Mutational analysis of a minibinder against UPF0310 protein SAMN04488554_3672

The target was UPF0310 protein SAMN04488554_3672 from Actinomycetota.

Target sequence: MTYWVNTVCLDHARVGVREGIVQADHGKPDRLRRLARGDGIVLYSPRTSMRSGTPVQEFTALGHVTDEECYQVQLTATFHPWRRHVNWYRVDPAPVAGLRDRLSFVPEGRSWGMPFRRGLLTIPAADFATIARAMNSSPAMGWAARCRPNELEPRRSSGRRRTVRS

Starting binder sequence: DIEEYFEKNGGDPDALSKAFEEALEGASPELKEAIENADLDFDEYLAILERYAEFDESGKKYLALAKEYYKQFGVDVDEELEEIRR

Here is the predicted structure of the unmutated complex.
């Protein structure tokens, strides 16, 4: 079981939710082929649009992959993106600012944006669960079906827990 | 050795964050601005990191940390940089 974050602007996230799909890497298939059926996926939106938008900085969609293989569509004569089908849950967006101190994959400080620069990346199950809870998703929505309860606990025990939330 | 340090400490989010901030302490204002610029695409970002790694020790440390960070996600930064040069 693998959990993923994908970085897309809000306008593209809304299209993806409406169409029940995910695209990555400008419509290329290679990274999408790494998604397995049942994998959890969350969208992060840094801004409303790619170039002229305003800041959003929220996790904006949450779901799981429902197909086995990517497929290609023709959106225009010159743009033929590859896609995967996703069951997007009904959830609330969650600002990253309130979460990033609790996400082990996100560096603190000025480098916090590193995981969101490349688009599709794997993340720890505990971090995905933290994001999902902040988006008001329960484990019963399907993304936790193959996880043991302790695999979803925050990864705070290594080294960091020697002091109380310091 | 940064690779050895990261293997021993790279799974600890506090150690990772501290290493990045320490590498930035001596970094030029230009490198800091590039790191904070959310509009750079990944290839532009990596090219800037490589450029500053050629000219100062803080840039070298930051690039090495970034390589180890992305390696956790199956991203080979050296391979990406070679493709940019083509």
């Amino acid at each position: 079981m693998t959990y993923w974050v994908n970085t897309v602007c809000l306008d593209h996230a809304r299209v993806g939710v409406r169409e029940g799909i995910v695209q990555a890497d400008h419509g290329k298939p290679d990274r999408l082929r790494r998604l397995a059926r049942g994998d959890g996926i969350v969208l992060y939106s840094p801004r409303t649009s790619m170039r002229s938008g305003t800041p959003v900085q929220e996790f904006t969609a949450l779901g799981h992959v429902t197909d086995e293989e990517c497929y290609q569509v023709q959106l225009t004569a010159t743009f033929h993106p590859w896609r995967r089908h996703v069951n997007w849950y009904r959830v609330d967006p969650a600002p990253v600012a309130g979460l990033r101190d609790r996400l082990s994959f996100v560096p603190e400080g000025r480098s916090w944006g590193m995981p969101f620069r490349r688009g599709l990346l794997t993340i720890p199950a505990a971090d995905f669960a933290t994001i999902a809870r902040a988006m008001n998703s329960s484990p019963a929505m399907g993304w936790a079906a193959r996880c043991r309860p302790n695999e979803l606990e925050p990864r705070r025990s290594s080294g960091r827990r020697r002091t109380v939330r310091s | 050795d940064i690779e050895e340090y990261f293997e021993k400490n790279g799974g600890d989010p506090d150690a990772l964050s501290k290493a990045f901030e320490e590498a930035l302490e001596g970094a030029s204002p230009e490198l800091k601005e590039a790191i904070e610029n959310a509009d750079l695409d990944f290839d532009e970002y990596l090219a800037i990191l490589e450029r500053y790694a050629e000219f100062d020790e803080s840039g070298k440390k930051y690039l090495a940390l970034a390589k180890e960070y992305y390696k956790q996600f199956g991203v080979d930064v050296d391979e990406e940089l070679e493709e940019i040069r083509r």

All structures and binding outcomes were predicted from modelled complexes, and none was measured.

Mutant 1. Y69K was predicted to leave the incumbent, the starting design, as by far the better binder. Y69, in binder helix 5, had hydrogen-bonded to the backbone of target F105 and rested against P107, M114 and P115. The mutant could not be placed reliably, probably because a flexible, charged lysine was a poor substitute for a ring on this nonpolar patch.

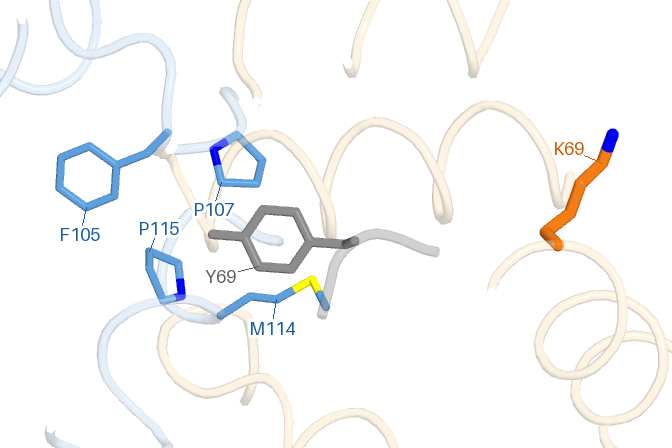
Y69K overlaid on the earlier pose near target F105, P107, M114 and P115, with the old side chain gray, the new one orange and target residues blue. Here and below, any dashes link polar atoms that lie close in one sampled model; the description keeps to bonds found in a majority of the models.

Mutant 2. The D14E/Y45Q/Y70V form performed far worse than the incumbent in the prediction. Binder D14 had sat near the like-charged target E108, Y45 had lain against R117, and Y70 had contacted M114 and hydrogen-bonded to its backbone. No dependable binding geometry emerged. Losing both rings was a plausible cause, but no mutation was tested alone.

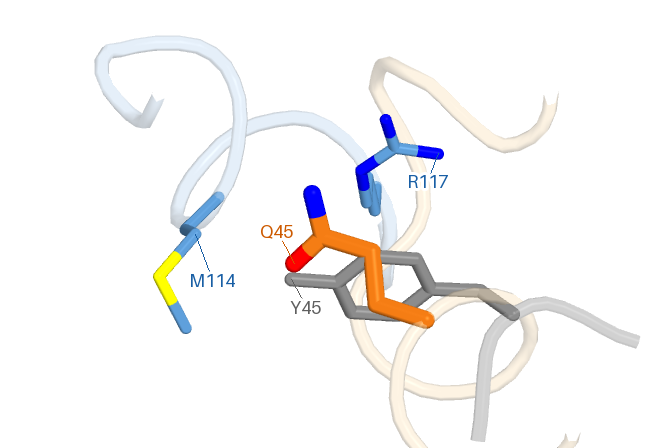
Y45Q overlaid on the earlier pose near target M114 and R117.

Mutant 3. V75I was judged an improved binder in the model and became the incumbent. Both side chains at this loop position touched target R118, and the larger isoleucine may have covered the arginine's aliphatic stem more fully. Binder A38 and D39 also gained packing with target W112 and R47, respectively.

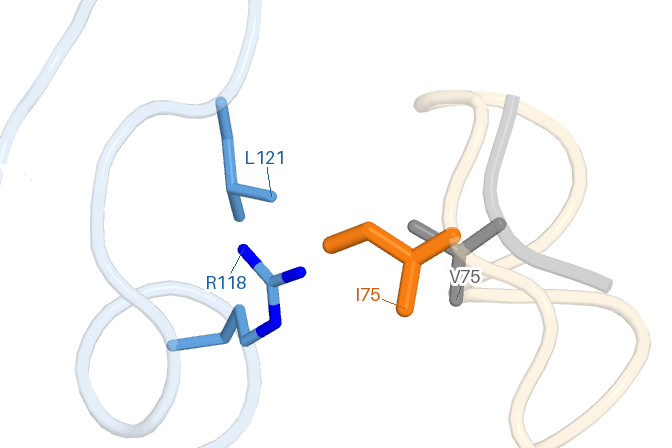
V75I with target R118 and L121.

Mutant 4. D14K appeared to boost predicted binding and was carried forward. In helix 2, lysine removed the like-charge pairing with target E108, lay along S104 and E108, and hydrogen-bonded to the backbone of R100, L103 and V106. Its positive tip probably suited these backbone carbonyls. Binder P13 also gained contact with target F105.

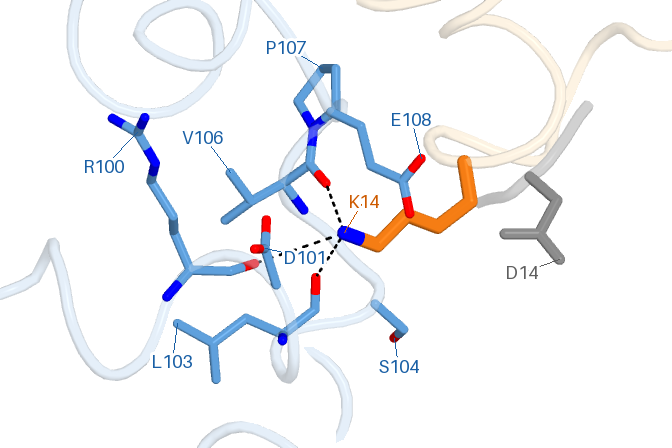
D14K with target R100, L103, S104, V106 and E108.

Mutant 5. With F42A, the modelled interface bound worse than the incumbent's. Alanine in helix 4 still met target R117 and R118, but presumably covered less of them than the ring had. New contacts from binder Y62 and A66 to target M114, and from Y70 to R118, did not compensate.

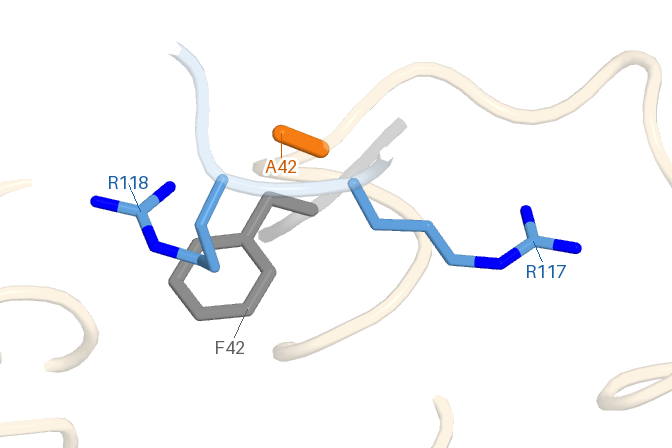
F42A with target R117 and R118.

Mutant 6. Y62I was predicted to be highly detrimental to binding. Y62, in helix 5, had hydrogen-bonded to target S111, whereas the shorter, nonpolar isoleucine made no lasting contact. Binder I35 and N37 also lost their backbone hydrogen bonds with target R117, although D39 gained one while losing its packing with R47. The tyrosine may therefore have helped to position a wider part of the interface.

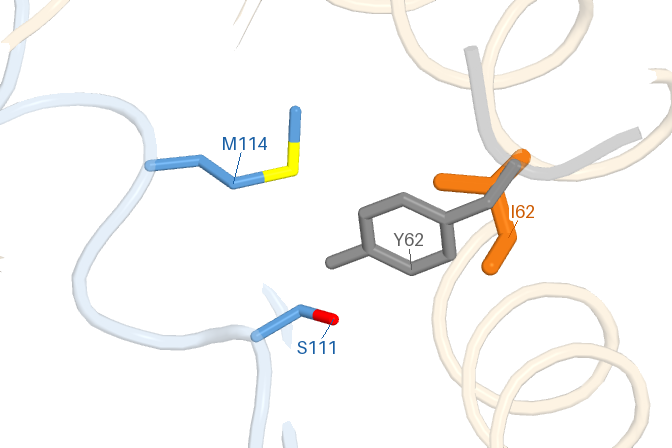
Y62I with target S111 and M114.

Mutant 7. With S17H, the incumbent was expected to remain the better binder. Histidine kept serine's contact and backbone hydrogen bond with target E108 and also reached P107. However, binder K14 lost its bonds to target R100 and V106, and P13 lost F105, suggesting that the bulkier ring disturbed the seating of helix 2.

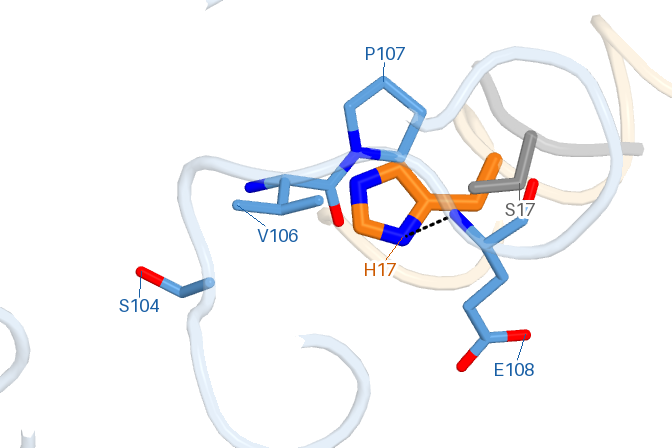
S17H with target S104, V106, P107 and E108.

Mutant 8. The A38S form performed on a par with the incumbent in the model and was not retained. Alanine in this loop had only grazed target R117, and serine grazed R47 and R117 without forming a hydrogen bond. Binder E36 lost its packing with target R110 at no evident cost.

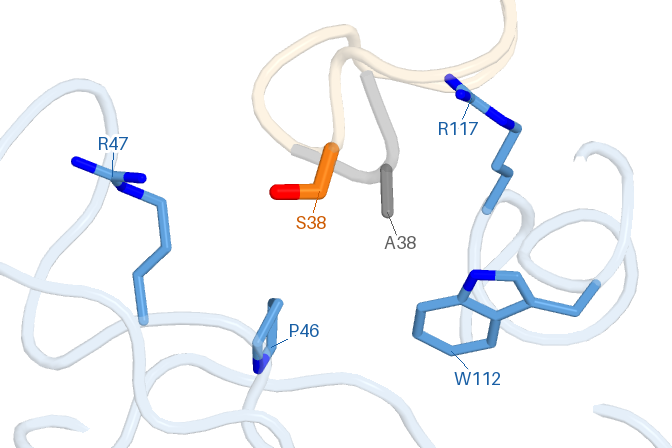
A38S with target R47, W112 and R117.

Mutant 9. The predicted verdict on K14R was an equivalent binder, so lysine stayed. Arginine preserved the bonds to the target backbone at R100, L103 and V106 and added contact with D101 and a salt bridge to E108, while binder E36 lost its packing with target R110. Either long, positive side chain apparently sufficed.

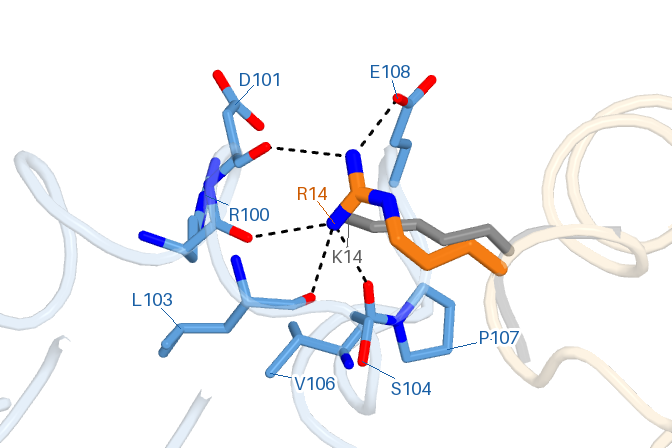
K14R with target R100, D101, L103, V106 and E108.

Mutant 10. I35V appeared to strengthen computed binding and joined the incumbent. This helix 3 position kept its backbone hydrogen bond with target R117 and newly contacted R110 and S111. The smaller side chain may have allowed a closer approach to that target loop.

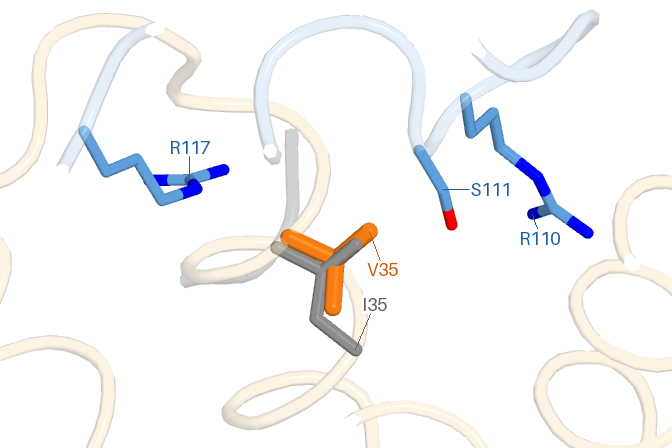
I35V with target R110, S111 and R117.

Mutant 11. For D39P, the interface was predicted to bind worse than the incumbent's. The loop aspartate had formed a salt bridge with target R47, whereas proline merely brushed R51 and R117. Binder N37 also lost its backbone bond with target R117. The missing charge and a stiffer loop probably outweighed new contacts from binder L40 to target P46 and M50, and from Y45 to M114.

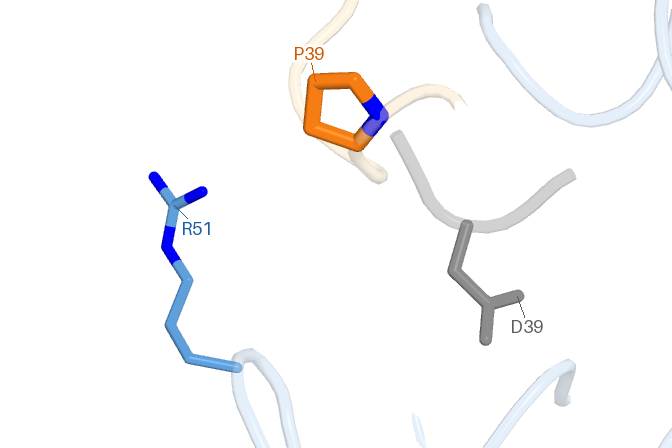
D39P near target R51, with the old binder overlaid on the new pose.

Mutant 12. Y45F/Y52E/Y69F was predicted to benefit binding, and all three mutations were carried forward. Binder F45 kept target R117 and added M114, while position 52 stayed clear of the target. F69 gave up the hydrogen bond to target F105 but retained P107, M114 and P115. Taken with Y69K, this suggested that the ring mattered more than the hydroxyl, although the gain could not be assigned to any one mutation.

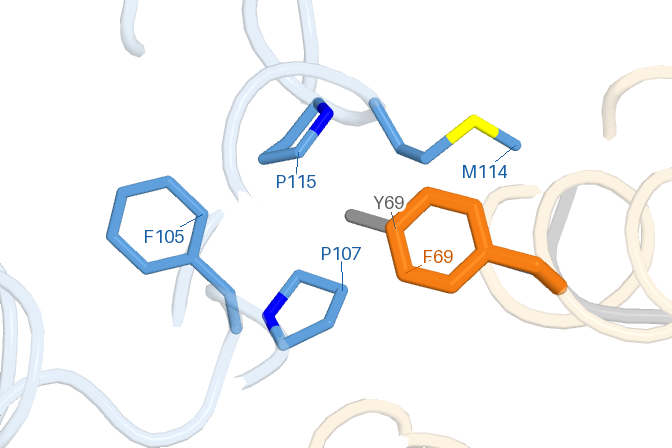
Y69F near target F105, P107, M114 and P115, with the old binder overlaid on the new pose.

Mutant 13. E3V/K14Y/E21W was expected to bind far less well than the incumbent. Binder V3 lost the contact with target P124, and Y14 touched only E108, forfeiting lysine's backbone bonds. W21 lost glutamate's salt bridge, packing and backbone hydrogen bond with target R110. Binder I2 and F73 also released target I123 and F105, respectively, and a new salt bridge from binder E80 to target R118 did not make up the difference. The individual effects were not separated.

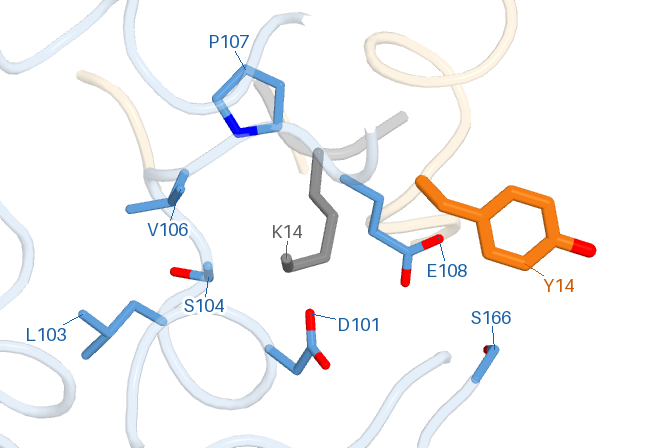
K14Y with target L103, S104, V106 and E108.

Mutant 14. The L49A form performed about as well as the incumbent in the prediction and was not adopted. Neither residue at this helix 4 position engaged the target consistently, which probably explained the tolerance.

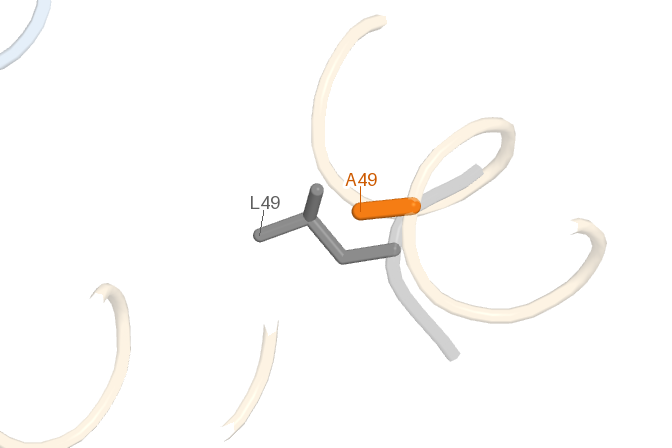
L49A, with no target residue close enough to be drawn.

Mutant 15. K60R was rated an equivalent binder in the model, leaving the incumbent in place. The mutation conserved the charge at a helix 5 position that made no persistent target contact in either form.

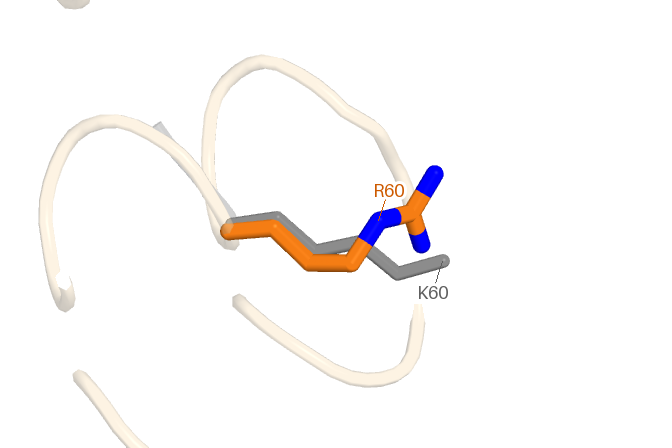
K60R, with no target residue near enough to be shown.

Mutant 16. P13Y/E21W/V35T appeared to compromise predicted binding severely and was rejected. Binder Y13 kept target F105 and added S104, but W21 only skimmed R110, and T35 kept its backbone bond with R117 while losing S111. Helix 1 also lost contacts with target I123 and P124, while binder E80 gained a salt bridge to target R118. E21W was shared with mutant 13, which made the lost R110 salt bridge a likely contributor, though it was never isolated.

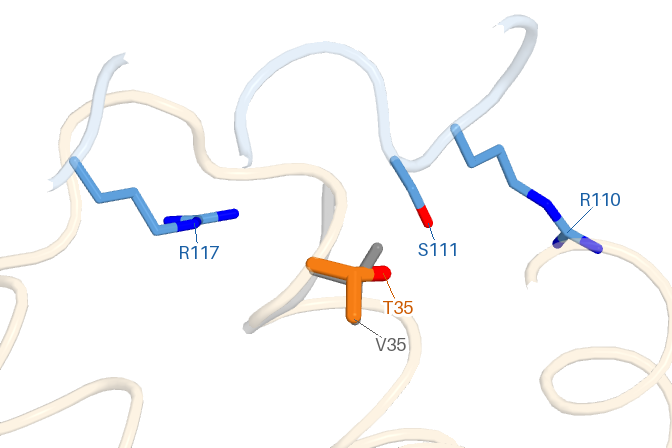
V35T with target R110, S111 and R117.

The best design was mutant 12, carrying D14K/I35V/Y45F/Y52E/Y69F/V75I. It was predicted to bind far better than the starting design, with a confidently modelled interface.

Final binder sequence: DIEEYFEKNGGDPKALSKAFEEALEGASPELKEAVENADLDFDEFLAILEREAEFDESGKKYLALAKEFYKQFGIDVDEELEEIRR

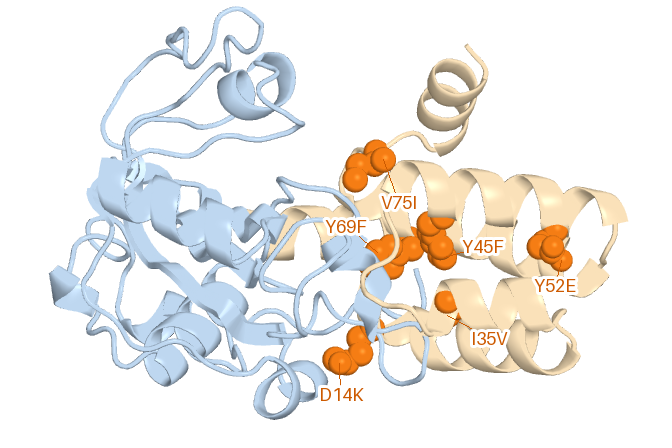
The whole final complex, with the target pale blue, the binder pale orange and side chains that differ from the start as orange spheres.

Overall, the predictions favored an aromatic core on the binder, with F20, F45, F69, Y70 and F73 covering the target patch formed by F105, P107, M114, P115 and L121. They also favored a tyrosine at 62 to hydrogen-bond with target S111, and bulky nonpolar residues, F42 and I75, against the stems of target R117 and R118.

Around this core, the models preferred lysine or arginine at binder position 14, facing the target backbone at R100, L103 and V106. Acidic binder residues met the target's arginines, E21 and E36 pairing with R110 and D39 with R47. Compact side chains suited positions 17 and 35, where the surrounding binder backbone from A34 to L40 hydrogen-bonded with target R117. Positions 38, 49 and 60 tolerated the changes tried.

The predictions disfavored an acid at 14, histidine at 17, proline at 39, and replacement of the rings at 42, 62 or 69. Evidence against tryptophan at 21, and against removing the rings at 45 and 70, came only from combined mutations.